# Side-chain replacements in a minibinder against a YbjN domain-containing protein

Target, a YbjN domain-containing protein from Intrasporangiaceae: MLEGYLADAGIEWEPGARSGEYVLTLPGEKKLKTVASLVAGESSLSVSAFVIRNPDENHETFYRYLLRKNLRLPGLAYAIDTAGDVYVTGRLPADGVDAAYLDQLLGALLDAADTHFNELLAIGFRTSMQKEWDWRVSRGESLRNLEAFRHLLDGRSAADA

Starting binder: SLKKHDKREYEELKKEYAETEKRLEEVKEKAKKDNTEENKKEIERLIQRALFLYLNIFMTAGR

Folding the sequences together gives this model.
């Protein structure tokens, strides 16, 4: 049962608005946390994780980045909703799901939602990030402490290739 | 459903960001008087935390 798996894995969850929906809070490295949905239906398991909100700018470059990443997502895909917010989603047959598969699925879902977060910010929110950089430099914050942030703003990510 | 969670995250992020910036200013003032390795590491940690929170606010804010 899905609830037993979640308990054994130590995953925090609460019931969602839909029947059979589990709303998970997954820890992340780039994001504070990733909020995900599992909807257990009779014939399928639907999964979705929020990635990032609709970007402020550079939508073409931003969407090309996501589409290229889709080539490497087995069983999952980046998508946008009607507001332009980005999710990674998938739907699986219910009869093929066990604990080992759920481990792999949620690991892939979390990785897809978290790993590229800073790169997506640097594409879609570049102007705001540049302003934050300039402000912190003007406050005398050490360039060593800001190095990872500067690297994102240089635009040397794989998305630029 | 995930949008409702997103609003909660935004408010939590804003609160933690403000607390982190306040703590950073306090330790910066402390370090001016007592420039220990401990204070320098705490400043570094707080800057990294503030940047981390700032980046995460974009996922929920700007509308």
């Amino acid at each position: 049962m899905l609830e037993g798996y979640l308990a054994d894995a130590g995953i925090e969850w609460e019931p969602g608005a839909r029947s059979g929906e589990y709303v998970l809070t997954l820890p992340g490295e780039k994001k504070l946390k990733t909020v995900a949905s599992l909807v257990a239906g009779e014939s399928s398991l639907s999964v979705s994780a929020f990635v990032i909100r609709n970007p402020d700018e550079n939508h073409e470059t931003f969407y090309r980045y996501l589409l290229r990443k889709n080539l490497r997502l087995p069983g999952l895909a980046y998508a946008i909703d009607t507001a332009g917010d980005v999710y990674v989603t998938g739907r699986l047959p219910a009869d093929g799901v066990d604990a080992a598969y759920l481990d792999q699925l949620l690991g892939a879902l979390l990785d897809a939602a978290d790993t590229h977060f800073n790169e997506l910010l640097a594409i879609g929110f570049r102007t705001s990030m540049q302003k934050e950089w300039d402000w912190r430099v003007s406050r005398g914050e050490s360039l060593r402490n800001l190095e990872a942030f500067r690297h994102l703003l240089d635009g040397r990510s794989a998305a630029d290739a | 459903s995930l949008k409702k969670h997103d609003k909660r995250e935004y408010e939590e992020l804003k609160k933690e960001y403000a607390e982190t910036e306040k703590r950073l200013e306090e330790v910066k003032e402390k370090a001016k008087k007592d420039n220990t390795e401990e204070n320098k590491k705490e400043i570094e940690r707080l800057i990294q935390r503030a940047l981390f929170l700032y980046l995460n606010i974009f996922m929920t804010a700007g509308r």

All structures and binding effects described here are computed predictions, not measurements.

## Trial 1: L51Q

True or false: L51Q would cost the binder some of its predicted binding.

True, predicted binding falls, and the starting design remains the running best. In binder helix 2, L51 rests against target R136 and L146. Polar glutamine probably suits this contact less well, though the variant cannot be placed reliably.

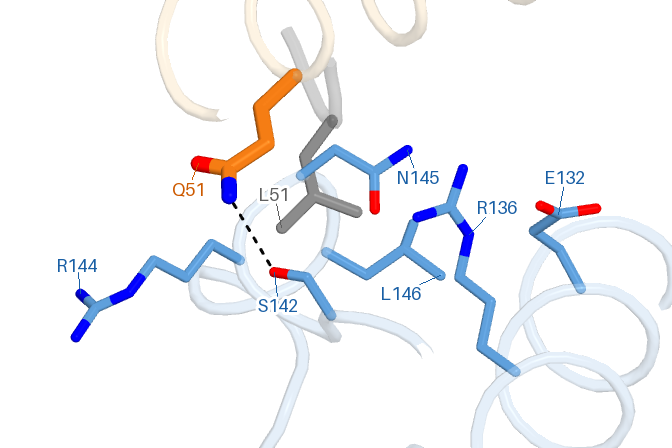
L51Q near target R136 and L146, with the old side chain gray, the new one orange and target residues blue. Each close-up shows one of several predicted models, with close polar atoms joined by dashes; only those that persist from model to model count as bonds in the text.

## Trial 2: I47H

Imagine a binder that differs from the running best only by I47H. How would its affinity compare?

Predicted affinity is lower. In binder helix 2, I47 lies against target E141 and N145. A polar ring may fit there poorly, but the variant's binding arrangement is uncertain.

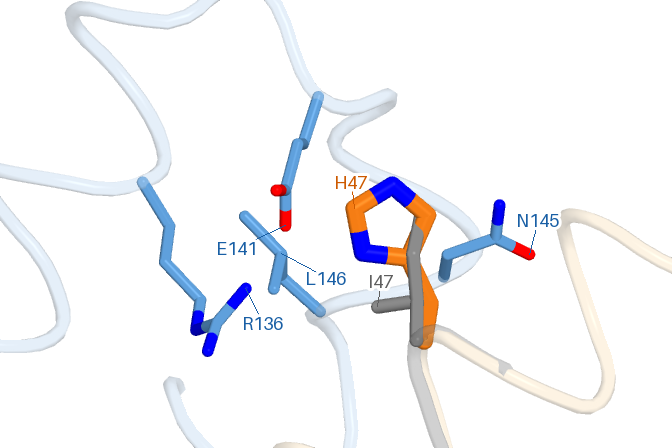
I47H, overlaid on the earlier pose, near target E141 and N145.

## Trial 3: F58L

Would dropping F58L from the panel mean missing a better binder?

Yes, it is predicted to bind better and becomes the running best. Late in binder helix 2, leucine keeps phenylalanine's contacts with target L121, F125 and S128. The backbone hydrogen bond to target R53 disappears, as do binder E9's salt bridge to target K33 and binder N56's contacts with target K30 and K31. Smaller leucine may fit this largely hydrophobic patch more easily, but the contacts alone do not explain the gain.

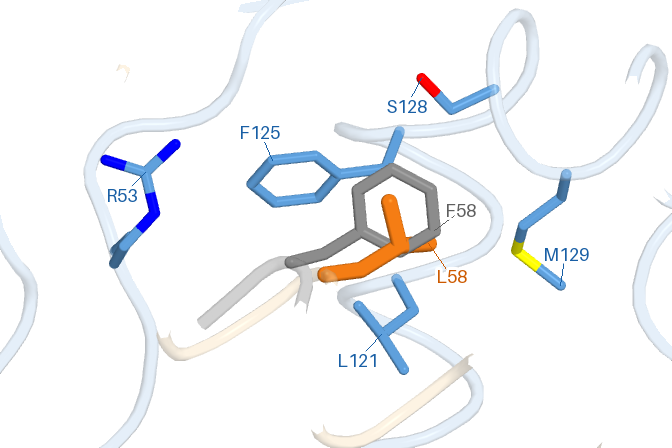
F58L beside target L121, F125 and S128.

## Trial 4: L51P

Could L51P cost the binder some of its grip?

Yes, the modelled grip loosens greatly. Binder L51 now touches target L146 and F149, whereas the variant has no dependable placement. Proline probably both sacrifices this hydrophobic packing and distorts helix 2.

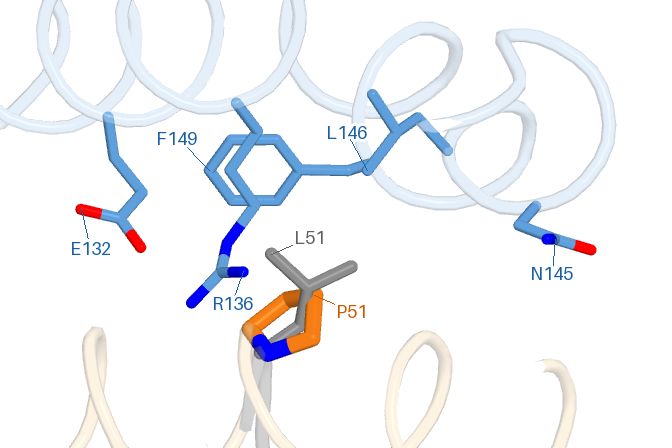
L51P, overlaid on the earlier pose, near target L146 and F149.

## Trial 5: Y17Q

Does the Y17Q variant hold onto the target as well as the running best?

No, it is predicted to hold on far less well. From binder helix 1, Y17 hydrogen-bonds to target E132 and R136. Glutamine may lack the reach and rigidity to do likewise, although no trustworthy structure shows its contacts.

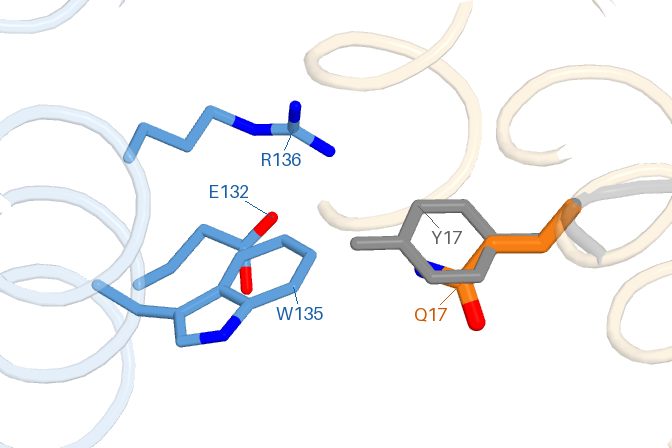
Y17Q, overlaid on the earlier pose, near target E132 and R136.

## Trial 6: M59G

Does M59G make the binder–target association less stable?

No, the computed association becomes far more stable, and M59G joins F58L in the running best. Near the end of binder helix 2, M59 contacts target K31, F50, I52 and F117. Glycine gives these up and forms a backbone-to-backbone hydrogen bond with target R53. Binder N56 regains its contacts with target K30 and K31 but stops packing against L32. Removing the side chain plausibly lets the backbones approach more closely.

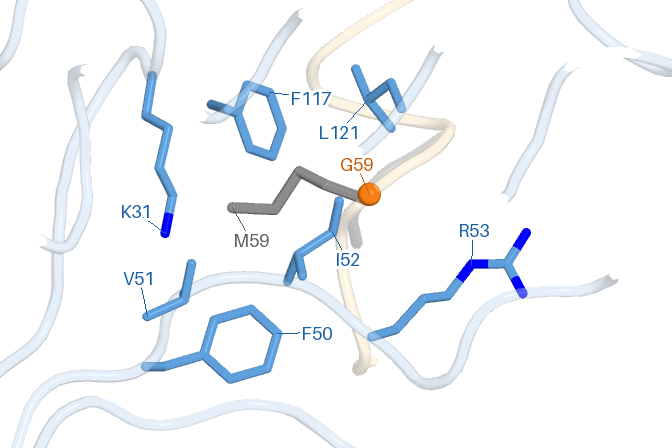
M59G among target K31, F50, I52, R53 and F117.

## Trial 7: F52Q

True or false: F52Q would cost the binder some binding.

False; predicted binding is retained, and the running best stands. In binder helix 2, F52 leans on target K30 and L32. Glutamine keeps the L32 contact and hydrogen-bonds to the backbone of target E29, perhaps offsetting the lost ring.

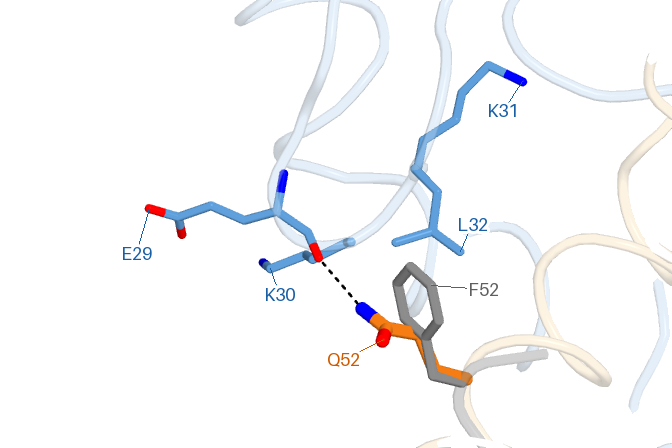
F52Q beside target E29, K30 and L32.

## Trial 8: D6V

Suppose only D6V separates a variant from the running best. How would its affinity compare?

Predicted affinity is higher, so D6V is carried forward. Both side chains reach target F50 from binder helix 1, but nonpolar valine likely suits that ring better than charged aspartate. Elsewhere, binder L51 gains contact with target L146, while binder K3 loses its salt bridges to target D81 and D85, and binder H5 its hydrogen bond to target E14.

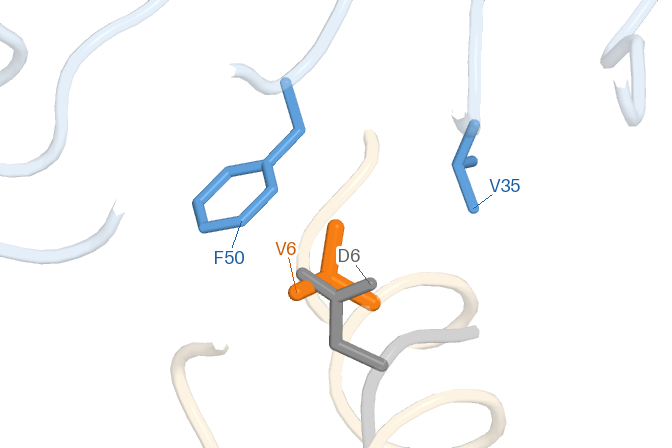
D6V beside target V35 and F50.

## Trial 9: K3N

Would leaving out K3N mean overlooking a better binder?

No, it is expected to bind about the same, and K3 stays. In the running best, this helix 1 lysine only grazes target D81, T82 and Y87. Asparagine still brushes Y87, so little appears to be lost.

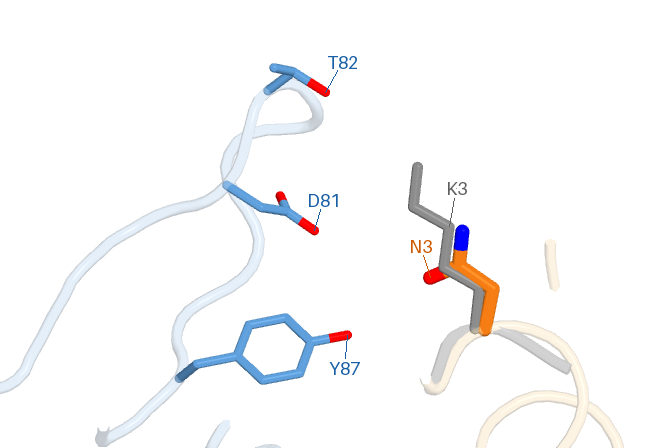
K3N near target D81, T82 and Y87.

## Trial 10: L58F

Could L58F loosen the binder's grip?

Yes, the predicted grip loosens, and L58 stays. Restoring phenylalanine preserves contacts with target R53, F125 and S128 but loses L121. Binder Y54 also loses its hydrogen bond to target S128, and binder A61 its contact with target F50, although binder K3's salt bridges return. As in trial 3, the bulkier ring seems harder to accommodate.

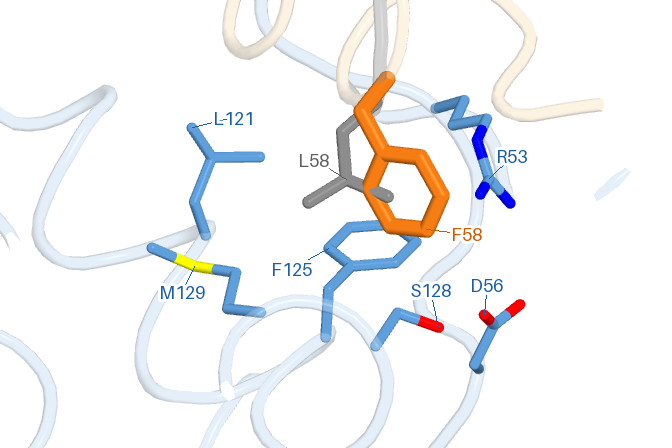
L58F beside target R53, L121, F125 and S128.

## Trial 11: R49P

Does the R49P variant still hold on as well as before?

No, its modelled hold is weaker, so R49 stays. Binder R49 only skims target L32, and proline makes no consistent contact. So small a contact change explains little; more likely proline, lacking a backbone amide hydrogen, disturbs helix 2.

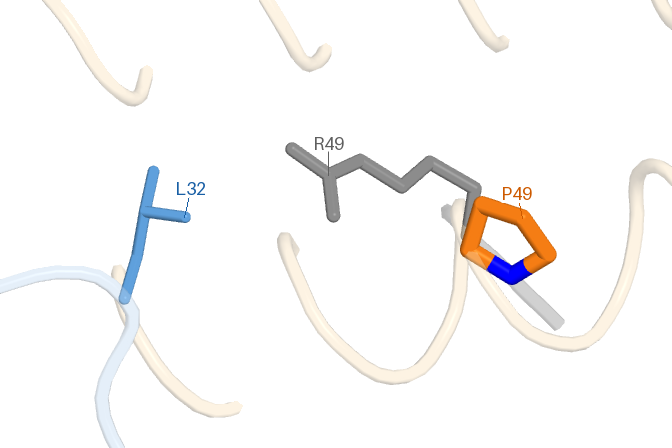
R49P near target L32.

## Trial 12: E16D

Does E16D destabilize the association?

No, computed stability is about the same, and E16 is kept. Either acid in binder helix 1 scarcely reaches target L32, so length probably matters little here.

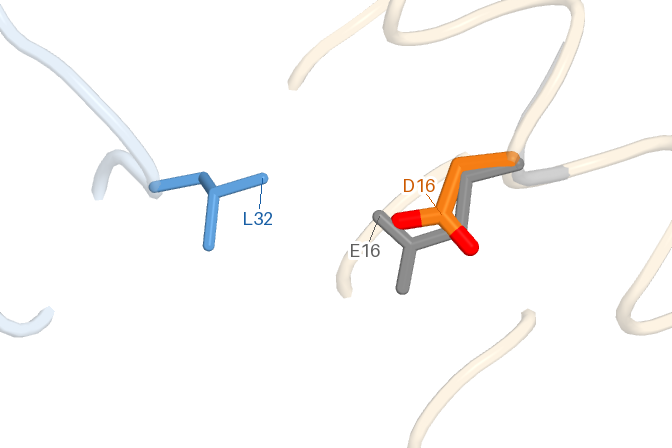
E16D near target L32.

## Trial 13: H5W

True or false: H5W would sacrifice some binding.

False; predicted binding is roughly unchanged, and H5 remains. In binder helix 1, H5 sits against target E14 and V23. Tryptophan keeps both, reaches target G16 and hydrogen-bonds to E14, yet these additions bring no evident benefit.

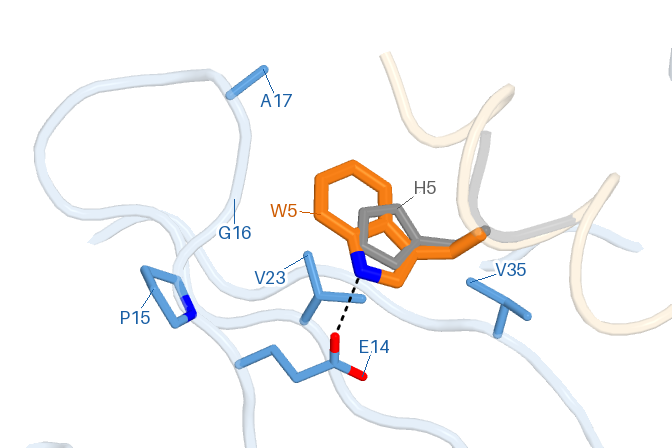
H5W beside target E14, G16 and V23.

## Trial 14: Q48K

Picture the running best with Q48K alone. How would its affinity compare?

Expected affinity is comparable, so Q48 is retained. From binder helix 2, both residues make only glancing contact with target N145, and the added charge apparently finds no partner.

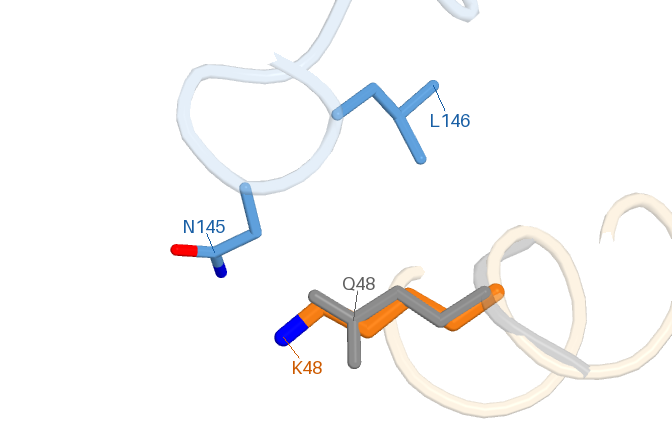
Q48K near target N145 and L146.

## Trial 15: L2E

Would skipping L2E mean passing over a better binder?

No, modelled binding is about the same, and L2 stays. At the start of binder helix 1, L2 nestles against target V23, V35, A36, S37 and Y87. Glutamate keeps V35 and Y87 and hydrogen-bonds to target S48, but approaches the like-charged target E21. New polar contacts, including those of binder S1, K3 and H5, may balance the lost packing.

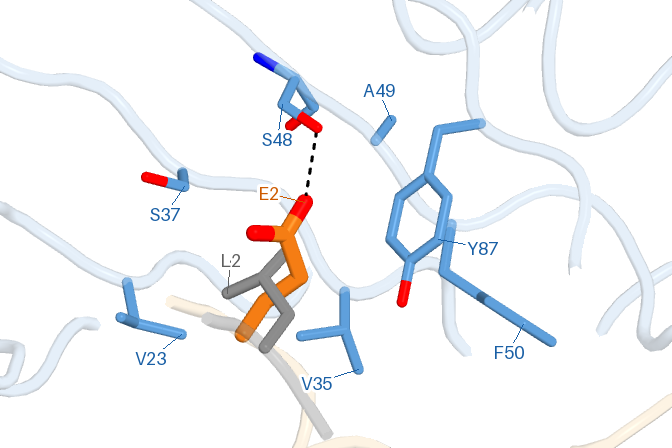
L2E among target V23, V35, S48 and Y87.

## Trial 16: A50W

Could A50W weaken the binder's grip?

No, the predicted grip stays much as before, and A50 is kept. In binder helix 2, A50 hardly meets target R136, whereas tryptophan lies against target W135, R136 and R139. Losses elsewhere may cancel this gain: binder E21's salt bridge to target R136, and the packing of binder L55 and L58 against target M129 and S128, respectively.

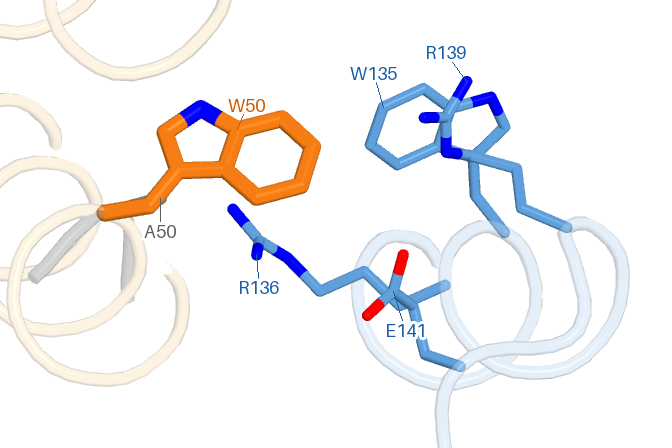
A50W beside target W135, R136 and R139.

## D6V/F58L/M59G and what the target favors

The overall best design carries D6V/F58L/M59G and is predicted to bind far better than the start.

Its sequence: SLKKHVKREYEELKKEYAETEKRLEEVKEKAKKDNTEENKKEIERLIQRALFLYLNILGTAGR

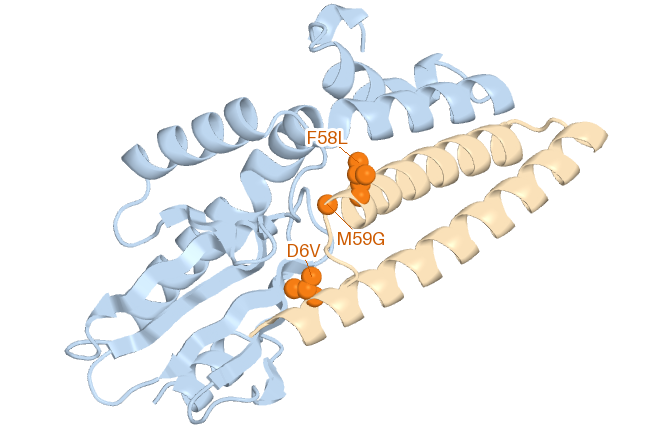
The final complex, with the target pale blue, the binder pale orange and changed side chains as orange spheres.

The predictions favor a hydrophobic face on binder helix 2, where L51, L55 and L58 meet target L121, F125, M129, L146 and F149. They prefer leucine to phenylalanine at binder position 58, glycine to methionine at 59, beside target R53, and isoleucine to histidine at 47. On binder helix 1, they favor nonpolar valine at 6 against target F50, and a long hydrogen-bonding tyrosine at 17 toward target R136.

Binder positions 2, 3, 5, 16, 48, 50 and 52 tolerate the replacements tried, with no clear predicted gain even where contacts are added. The predictions argue against proline within helix 2, glutamine at 17 or 51, and restoring bulk at 58 or 59.